# Side-chain swaps in a nanobody against a ThiS family protein

The target was a ThiS family protein from Flavobacteriales, possibly a single domain of it, and the binder was a nanobody (VHH).

Target sequence: MEISYFGEIAEKTNKTSENLQEISDVNSLITFLKITYHLNESDFQIAVNHSIIEISEEKNLEEIDEIAVLSAFAGG

Starting nanobody: QVQLQESGGGLVQPGGSLRLSCAASGSISSIDAMGWYRQAPGKQREPVAISLTEGFMVYAEPVKGRFTISRDNAQNKVYLQMNSLKPEDTAVYYCWLRLPPTFPPSWGQGTQVTVSS

Folding the sequences together gives this model.
């Protein structure tokens, strides 16, 4: 599946997108981002098919899903 | 730096519509993202709609299909068209933008939206 990166996330990953085959749910994607790019959960938000996903929501990901990772503002 | 001014809030009946506007002024060179957050009484501020680079827009699930974000890059404005309003949409709505990494995000002062009979 293709993951699109925006804003500060694109800078931190040095990529605008990436293809991942072993990611099947949102939690696995979060773990990948934390381990691979040393991101904190407070630094990013995930959108699936243009809908922002709540951090506590478990969601399966399909090959046809449009997945975006974007900068978040922590606190406030 | 950058100043944000929201307008367009108010009192509206359920099922009604409002259009929020936000004007950005100051030293604006490149905008990474613009959008709207909201905060209801006793709750944390939450995203509503975000316009990203390349015209990619994302929405919170409760507003998807009812709210539409749009931008006027020539005037440095962002809009939120809110249709089919519900009492649950009652909150202070904040305009928000992010410049490149050398700056923290900028926030507006907020505009009150109240949806009540």
């Amino acid at each position: 599946m293709e993951i699109s990166y925006f804003g500060e996330i694109a800078e931190k990953t040095n990529k605008t997108s990436e293809n991942l085959q072993e990611i099947s749910d949102v939690n696995s994607l979060i773990t990948f981002l934390k381990i691979t790019y040393h991101l904190n959960e407070s630094d990013f938000q995930i959108a699936v098919n243009h809908s922002i996903i709540e951090i506590s929501e478990e969601k399966n990901l399909e090959e046809i899903d449009e997945i975006a990772v974007l900068s978040a503002f922590a606190g406030g | 730096q950058v100043q944000l001014q929201e307008s367009g809030g108010g009192l509206v009946q359920p099922g009604g519509s409002l259009r929020l506007s936000c004007a950005a002024s100051g030293s604006i060179s490149s905008i990474d993202a613009m959008g709207w957050y909201r905060q209801a009484p006793g709750k944390q501020r939450e995203p509503v709609a975000i316009s990203l680079t390349e015209g990619f827009m994302v929405y919170a699930e409760p507003v998807k299909g009812r709210f539409t974000i749009s931008r006027d890059n020539a005037q440095n404005k962002v809009y939120l068209q809110m249709n089919s309003l519900k009492p649950e949409d009652t909150a202070v709505y904040y305009c928000w933008l992010r410049l490149p990494p050398t700056f923290p995000p900028s926030w507006g002062q907020g505009t009150q939206v109240t949806v009540s009979s």

The site on the target included strand residues F6, A47, A68 and L70, a loop from N49 to I52, and helix residues E8 and E11. Numbering runs sequentially along each chain and follows no antibody scheme.

All structures and binding effects here were computed, not measured. Each variant was compared with its parent sequence, the best design up to that point.

1. For the Y59I variant, the predicted strength of binding shrank. In the binder's CDR2, Y59 had made backbone-to-backbone hydrogen bonds with target H50 and I52, whereas the variant could not be placed reliably. Isoleucine has the same backbone groups, so its branched side chain may have supported that pairing less well.

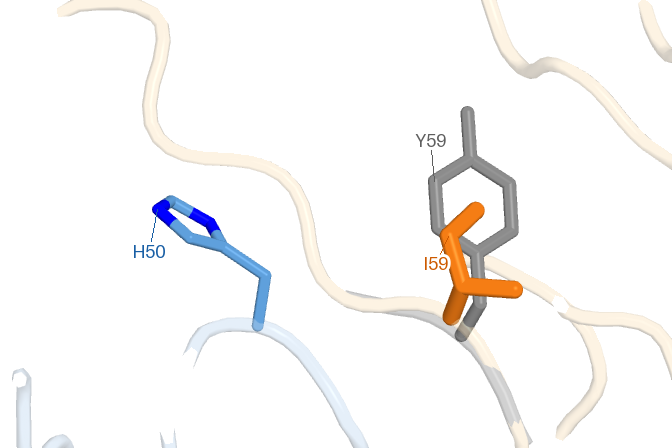
Binder swap Y59I beside target H50, with the old side chain gray, the new one orange and the target residue blue. In every panel, a dashed line is a polar contact in that particular model; the text counts only contacts that most of the models share.

2. With L52R, the binder's modelled hold on the target loosened. L52 in CDR2 had rested against target F6 and L70, and with arginine no dependable binding geometry emerged. A long, charged side chain probably suited this hydrophobic patch poorly.

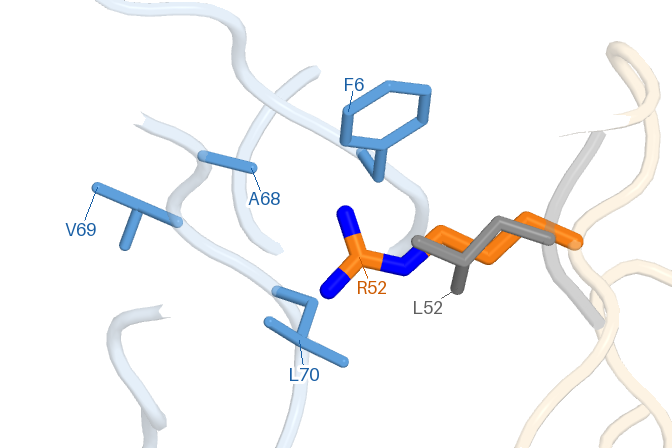
L52R laid onto the parent's pose, near target F6, A68, V69 and L70.

3. Consider V58S, which greatly worsened predicted binding. V58 in CDR2 had nestled against target A47, H50 and I52, but the serine variant's placement was uncertain. Being smaller and polar, serine likely could not replace valine's nonpolar packing.

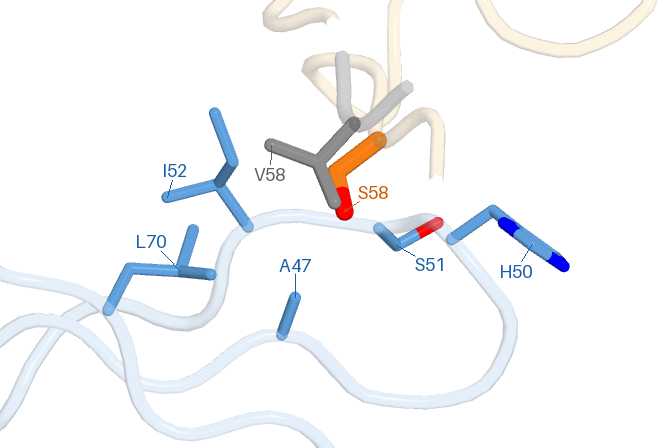
V58S among target A47, H50, S51, I52 and L70.

4. When V58N was made in this binder, computed binding went down sharply. Valine's contacts with target A47, H50 and I52 again gave way to an uncertain complex. Asparagine is closer to valine in size than serine is, which suggested that the position needed hydrophobic character as well as bulk.

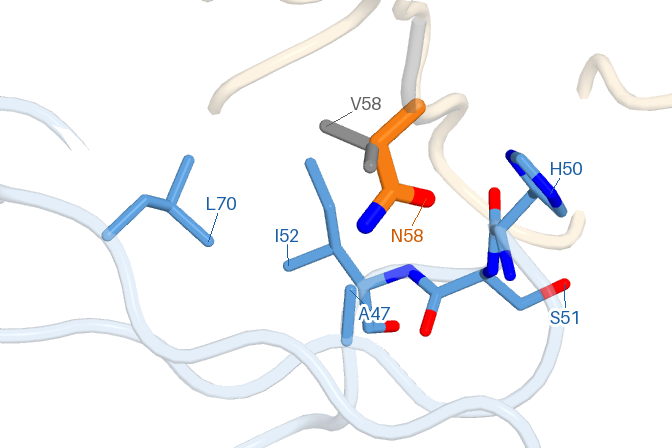
V58N laid onto the parent's pose, near target A47, H50 and I52.

5. Consider F56H. Relative to the parent sequence, predicted affinity was much lower. F56 in CDR2 had lain against target F6, H50 and A68, and the histidine variant found no convincing fit. Its smaller, more polar ring was presumably a poor substitute on that surface.

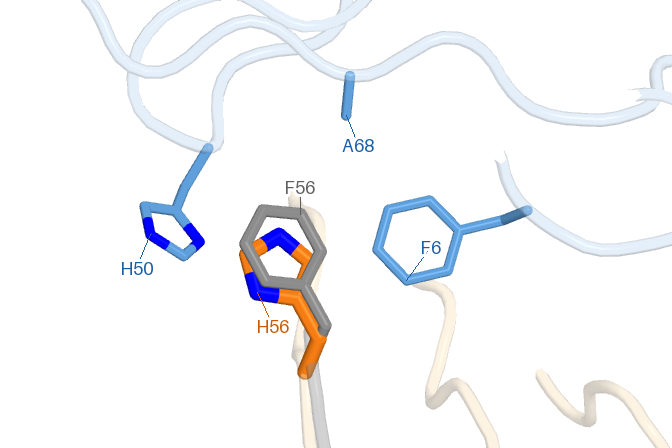
F56H laid onto the parent's pose, near target F6, H50 and A68.

6. For the F56Y variant, the computed strength of binding grew. Tyrosine kept the six-membered ring and the contacts with target F6, H50 and A68. Its hydroxyl formed no steady new bond, so the contacts did not explain the gain. F56Y entered the parent sequence.

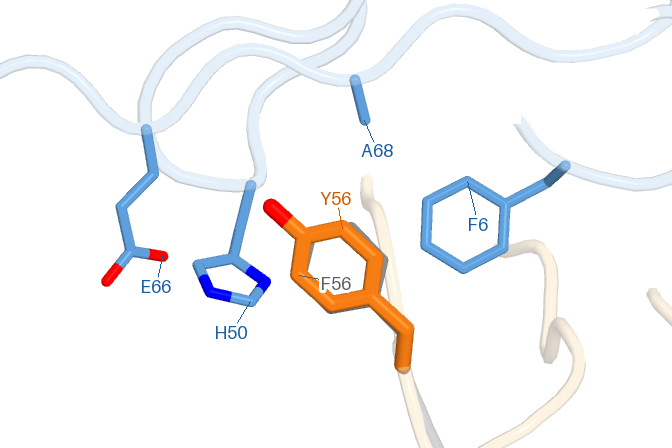
F56Y with target F6, H50, E66 and A68.

7. With F103Y, the binder's predicted hold was essentially unchanged. Neither ring at this CDR3 position touched the target consistently, which left the hydroxyl without an obvious partner. Binder P101 picked up a contact with target E8, but the swap was not kept.

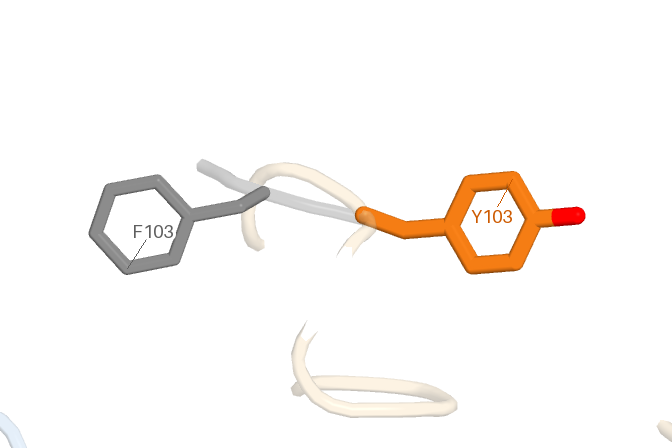
F103Y, with the parent laid onto the new pose and no target residue close enough to draw.

8. Consider Y56E, which made modelled binding far worse. The binder's tyrosine had covered target F6, H50 and A68, and with glutamate the complex became uncertain. Losing the ring and bringing a negative charge near target E66 could both have contributed.

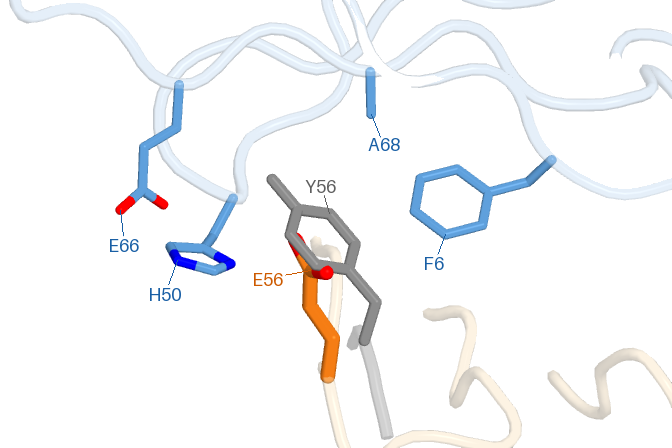
Y56E with target F6, H50, E66 and A68.

9. When Y56G was made, predicted binding fell steeply. Glycine left no side chain to meet target F6, H50 and A68, and the binder could not be positioned with confidence. Lost packing was the likely cause, perhaps compounded by a more flexible CDR2 backbone.

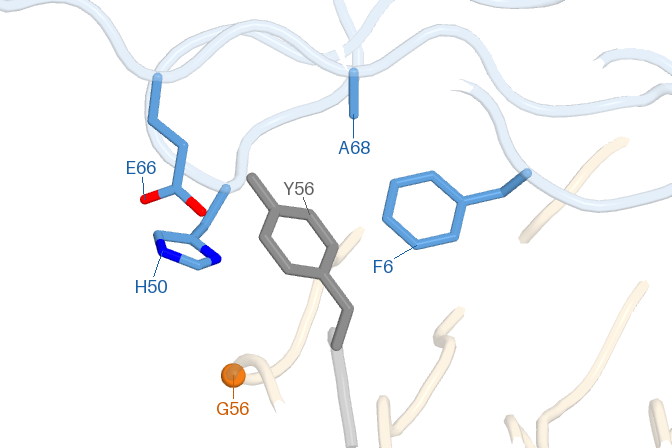
Y56G with target F6, H50, E66 and A68.

10. Consider F103W. Compared with the parent sequence, expected affinity was neither clearly raised nor lowered. Despite its larger ring system, tryptophan made no lasting target contact, just as phenylalanine had made none. The binder kept F103.

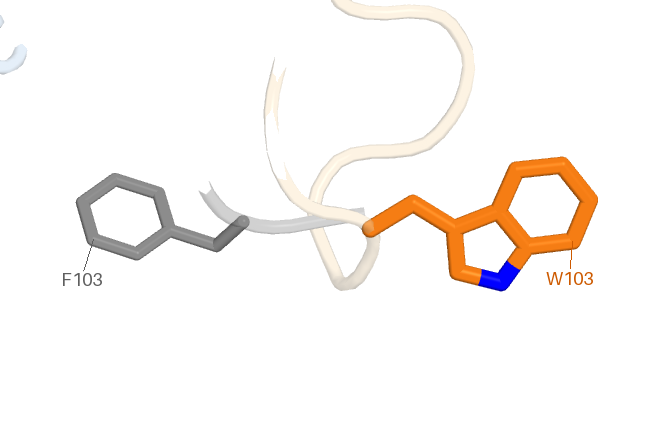
F103W, with the parent laid onto the new pose and no target residue close enough to draw.

11. For the P104T variant, the predicted strength of binding increased. Neither residue at this CDR3 position engaged the target steadily, although binder T53 gained a contact with target F6. Removing proline's backbone constraint may have let the binder settle differently, an indirect effect. P104T joined F56Y in the parent sequence.

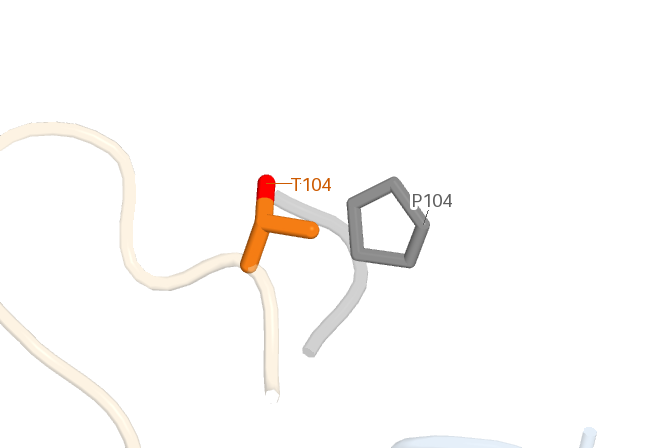
P104T, with no target residue close enough to draw.

12. With Y56N, the binder's computed hold loosened. Where tyrosine had pressed against target F6, H50 and A68, asparagine only grazed F6 and H50. Binder I50 gained packing against target L70, but this apparently could not make up for replacing a broad ring with a short amide.

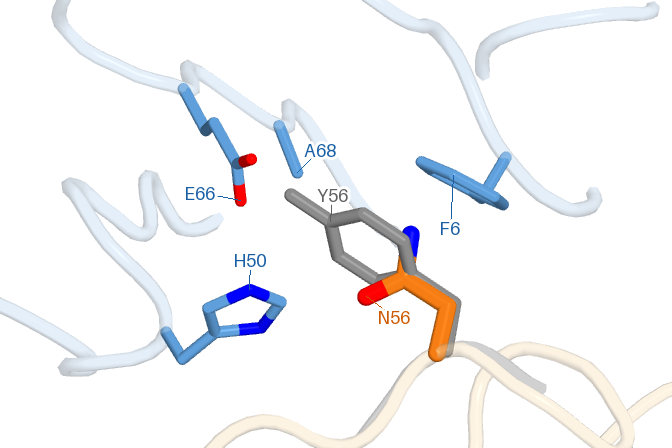
Y56N with target F6, H50, E66 and A68.

13. Consider Y56T, which worsened predicted binding. Threonine still reached target F6 but no longer H50 or A68, and binder R98 lost a contact with target F73. The small side chain seemed unable to span the surface that tyrosine had covered.

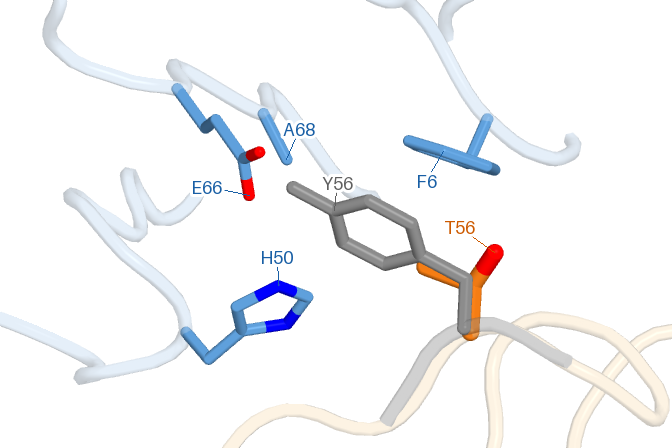
Y56T with target F6, H50, E66 and A68.

14. When R98T was made, modelled binding went up by a wide margin. R98 in CDR3 had formed a salt bridge with target E8 in the starting design, but in this parent it leaned on target F73. Threonine kept that contact, while binder Y56 gained a hydrogen bond to target E66 and lost its packing on A68. A compact, neutral residue may have fitted beside the F73 ring better than a long, charged one. R98T was carried forward.

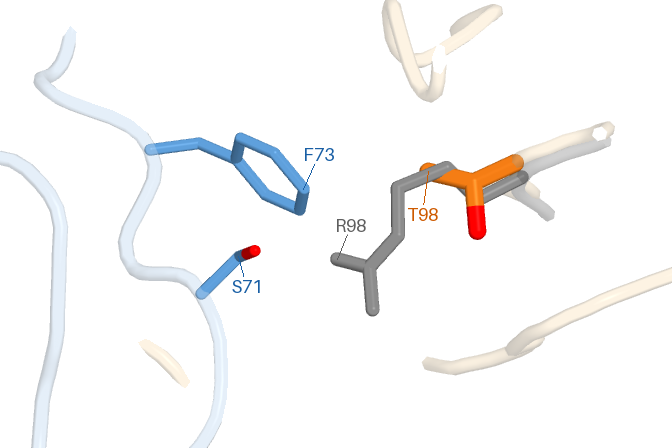
R98T with target S71 and F73.

15. Consider Y56R. Relative to the parent sequence, predicted affinity was lowered. Tyrosine had touched target F6 and H50 and hydrogen-bonded to E66. Arginine retained F6, formed a salt bridge with E66 and hydrogen-bonded to target S4, but lost H50. Elsewhere, binder I50 gained target L70 and binder T53 lost target F6. The new polar bonds apparently counted for less than the ring's fit.

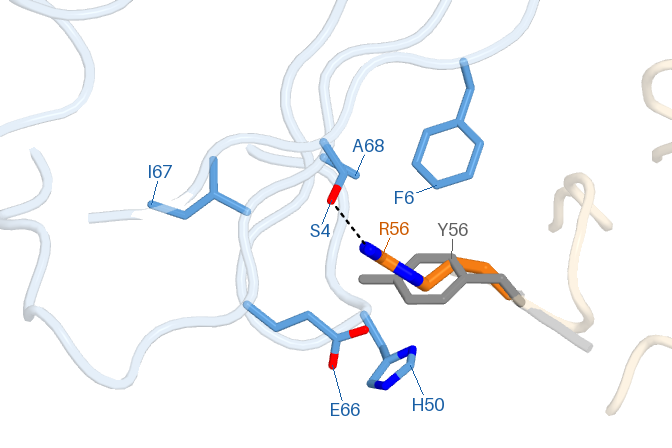
Y56R with target S4, F6, H50 and E66.

16. For the F103Y variant of the updated parent sequence, the predicted strength of binding stayed about level. By now binder F103 lay against target G7, E8 and E11. Tyrosine preserved that packing and added a hydrogen bond to E11, while binder E61 gained packing on target S51. The new bond may only have repaid the cost of taking polar groups out of water. The swap was not kept.

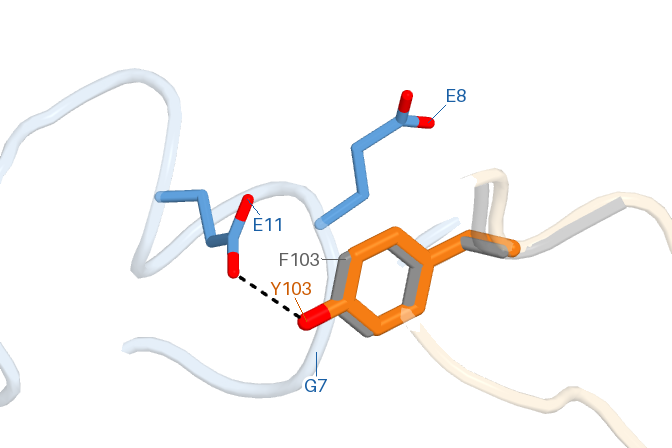
F103Y with target G7, E8 and E11.

17. With F103T, the binder's modelled hold slackened. Of phenylalanine's contacts with target G7, E8 and E11, threonine kept only E8, and binder Y56 lost its hydrogen bond to target E66. Threonine was probably too short to cover this stretch.

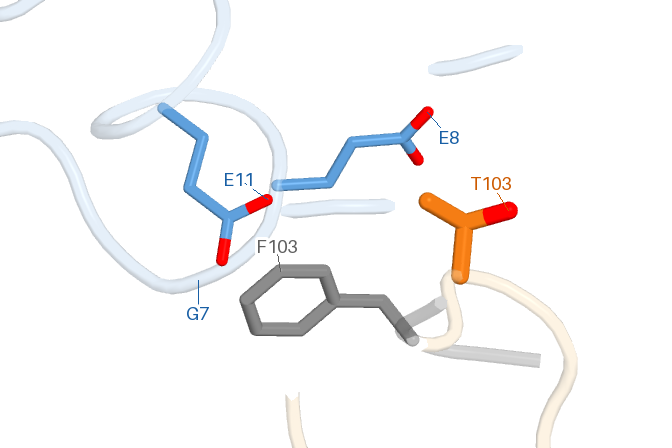
F103T with target G7, E8 and E11.

18. Consider F103N, which weakened computed binding. Asparagine touched target E8 and hydrogen-bonded to E11, but gave up the ring's packing on G7 and E11. The bond from binder Y56 to target E66 also disappeared. Even beside acidic residues, a broad ring seemed more useful than a small hydrogen-bond donor.

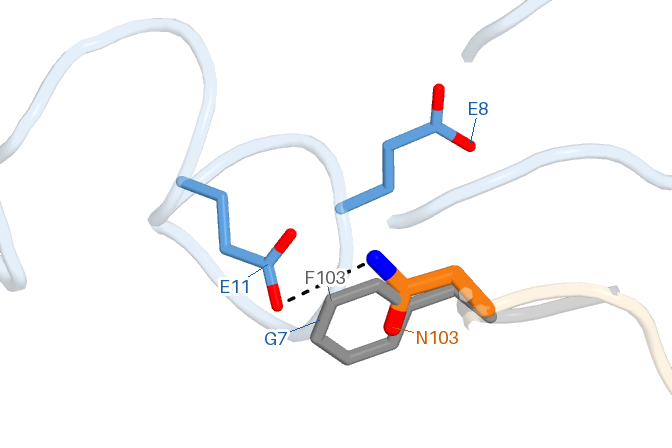
F103N with target G7, E8 and E11.

The best design was variant 14, F56Y+R98T+P104T. It was predicted to bind far better than the starting nanobody, and its interface was modelled with confidence.

Final nanobody: QVQLQESGGGLVQPGGSLRLSCAASGSISSIDAMGWYRQAPGKQREPVAISLTEGYMVYAEPVKGRFTISRDNAQNKVYLQMNSLKPEDTAVYYCWLTLPPTFTPSWGQGTQVTVSS

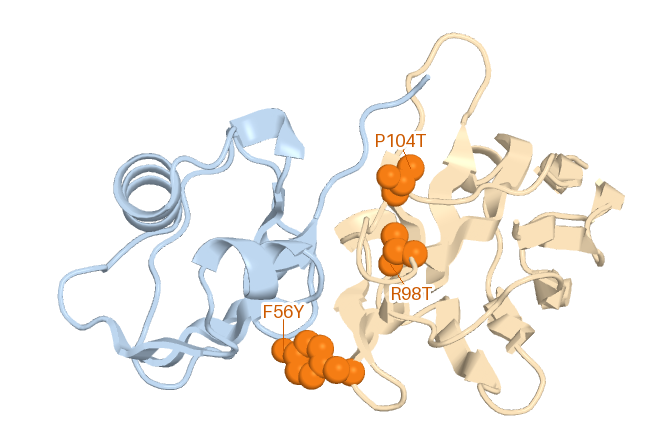
The whole final complex, with the target pale blue, the binder pale orange and the side chains of F56Y+R98T+P104T as orange spheres.

Against this target, the predictions favored a CDR2 that combined hydrophobic packing with backbone pairing. Binder L52 lay on target F6 and L70, binder V58 on target A47, H50 and I52, and binder Y59 along the backbone of target H50 and I52. At binder position 56 they favored a large, uncharged aromatic ring, best of all tyrosine, which covered target F6 and H50 and could also bond to E66.

In CDR3 they favored threonine over arginine at 98 and over proline at 104. Binder T98 shared target F73 with binder Y37, W96, P105 and W107, which were never varied. Once binder position 103 reached target G7, E8 and E11, phenylalanine and tyrosine served about equally there.

The binder swaps to avoid, by these predictions, were arginine at 52, small polar residues at 58, isoleucine at 59, smaller or charged residues at 56, and short polar residues at an engaged 103. At both 56 and 103, a new hydrogen bond or salt bridge did not make up for a lost ring.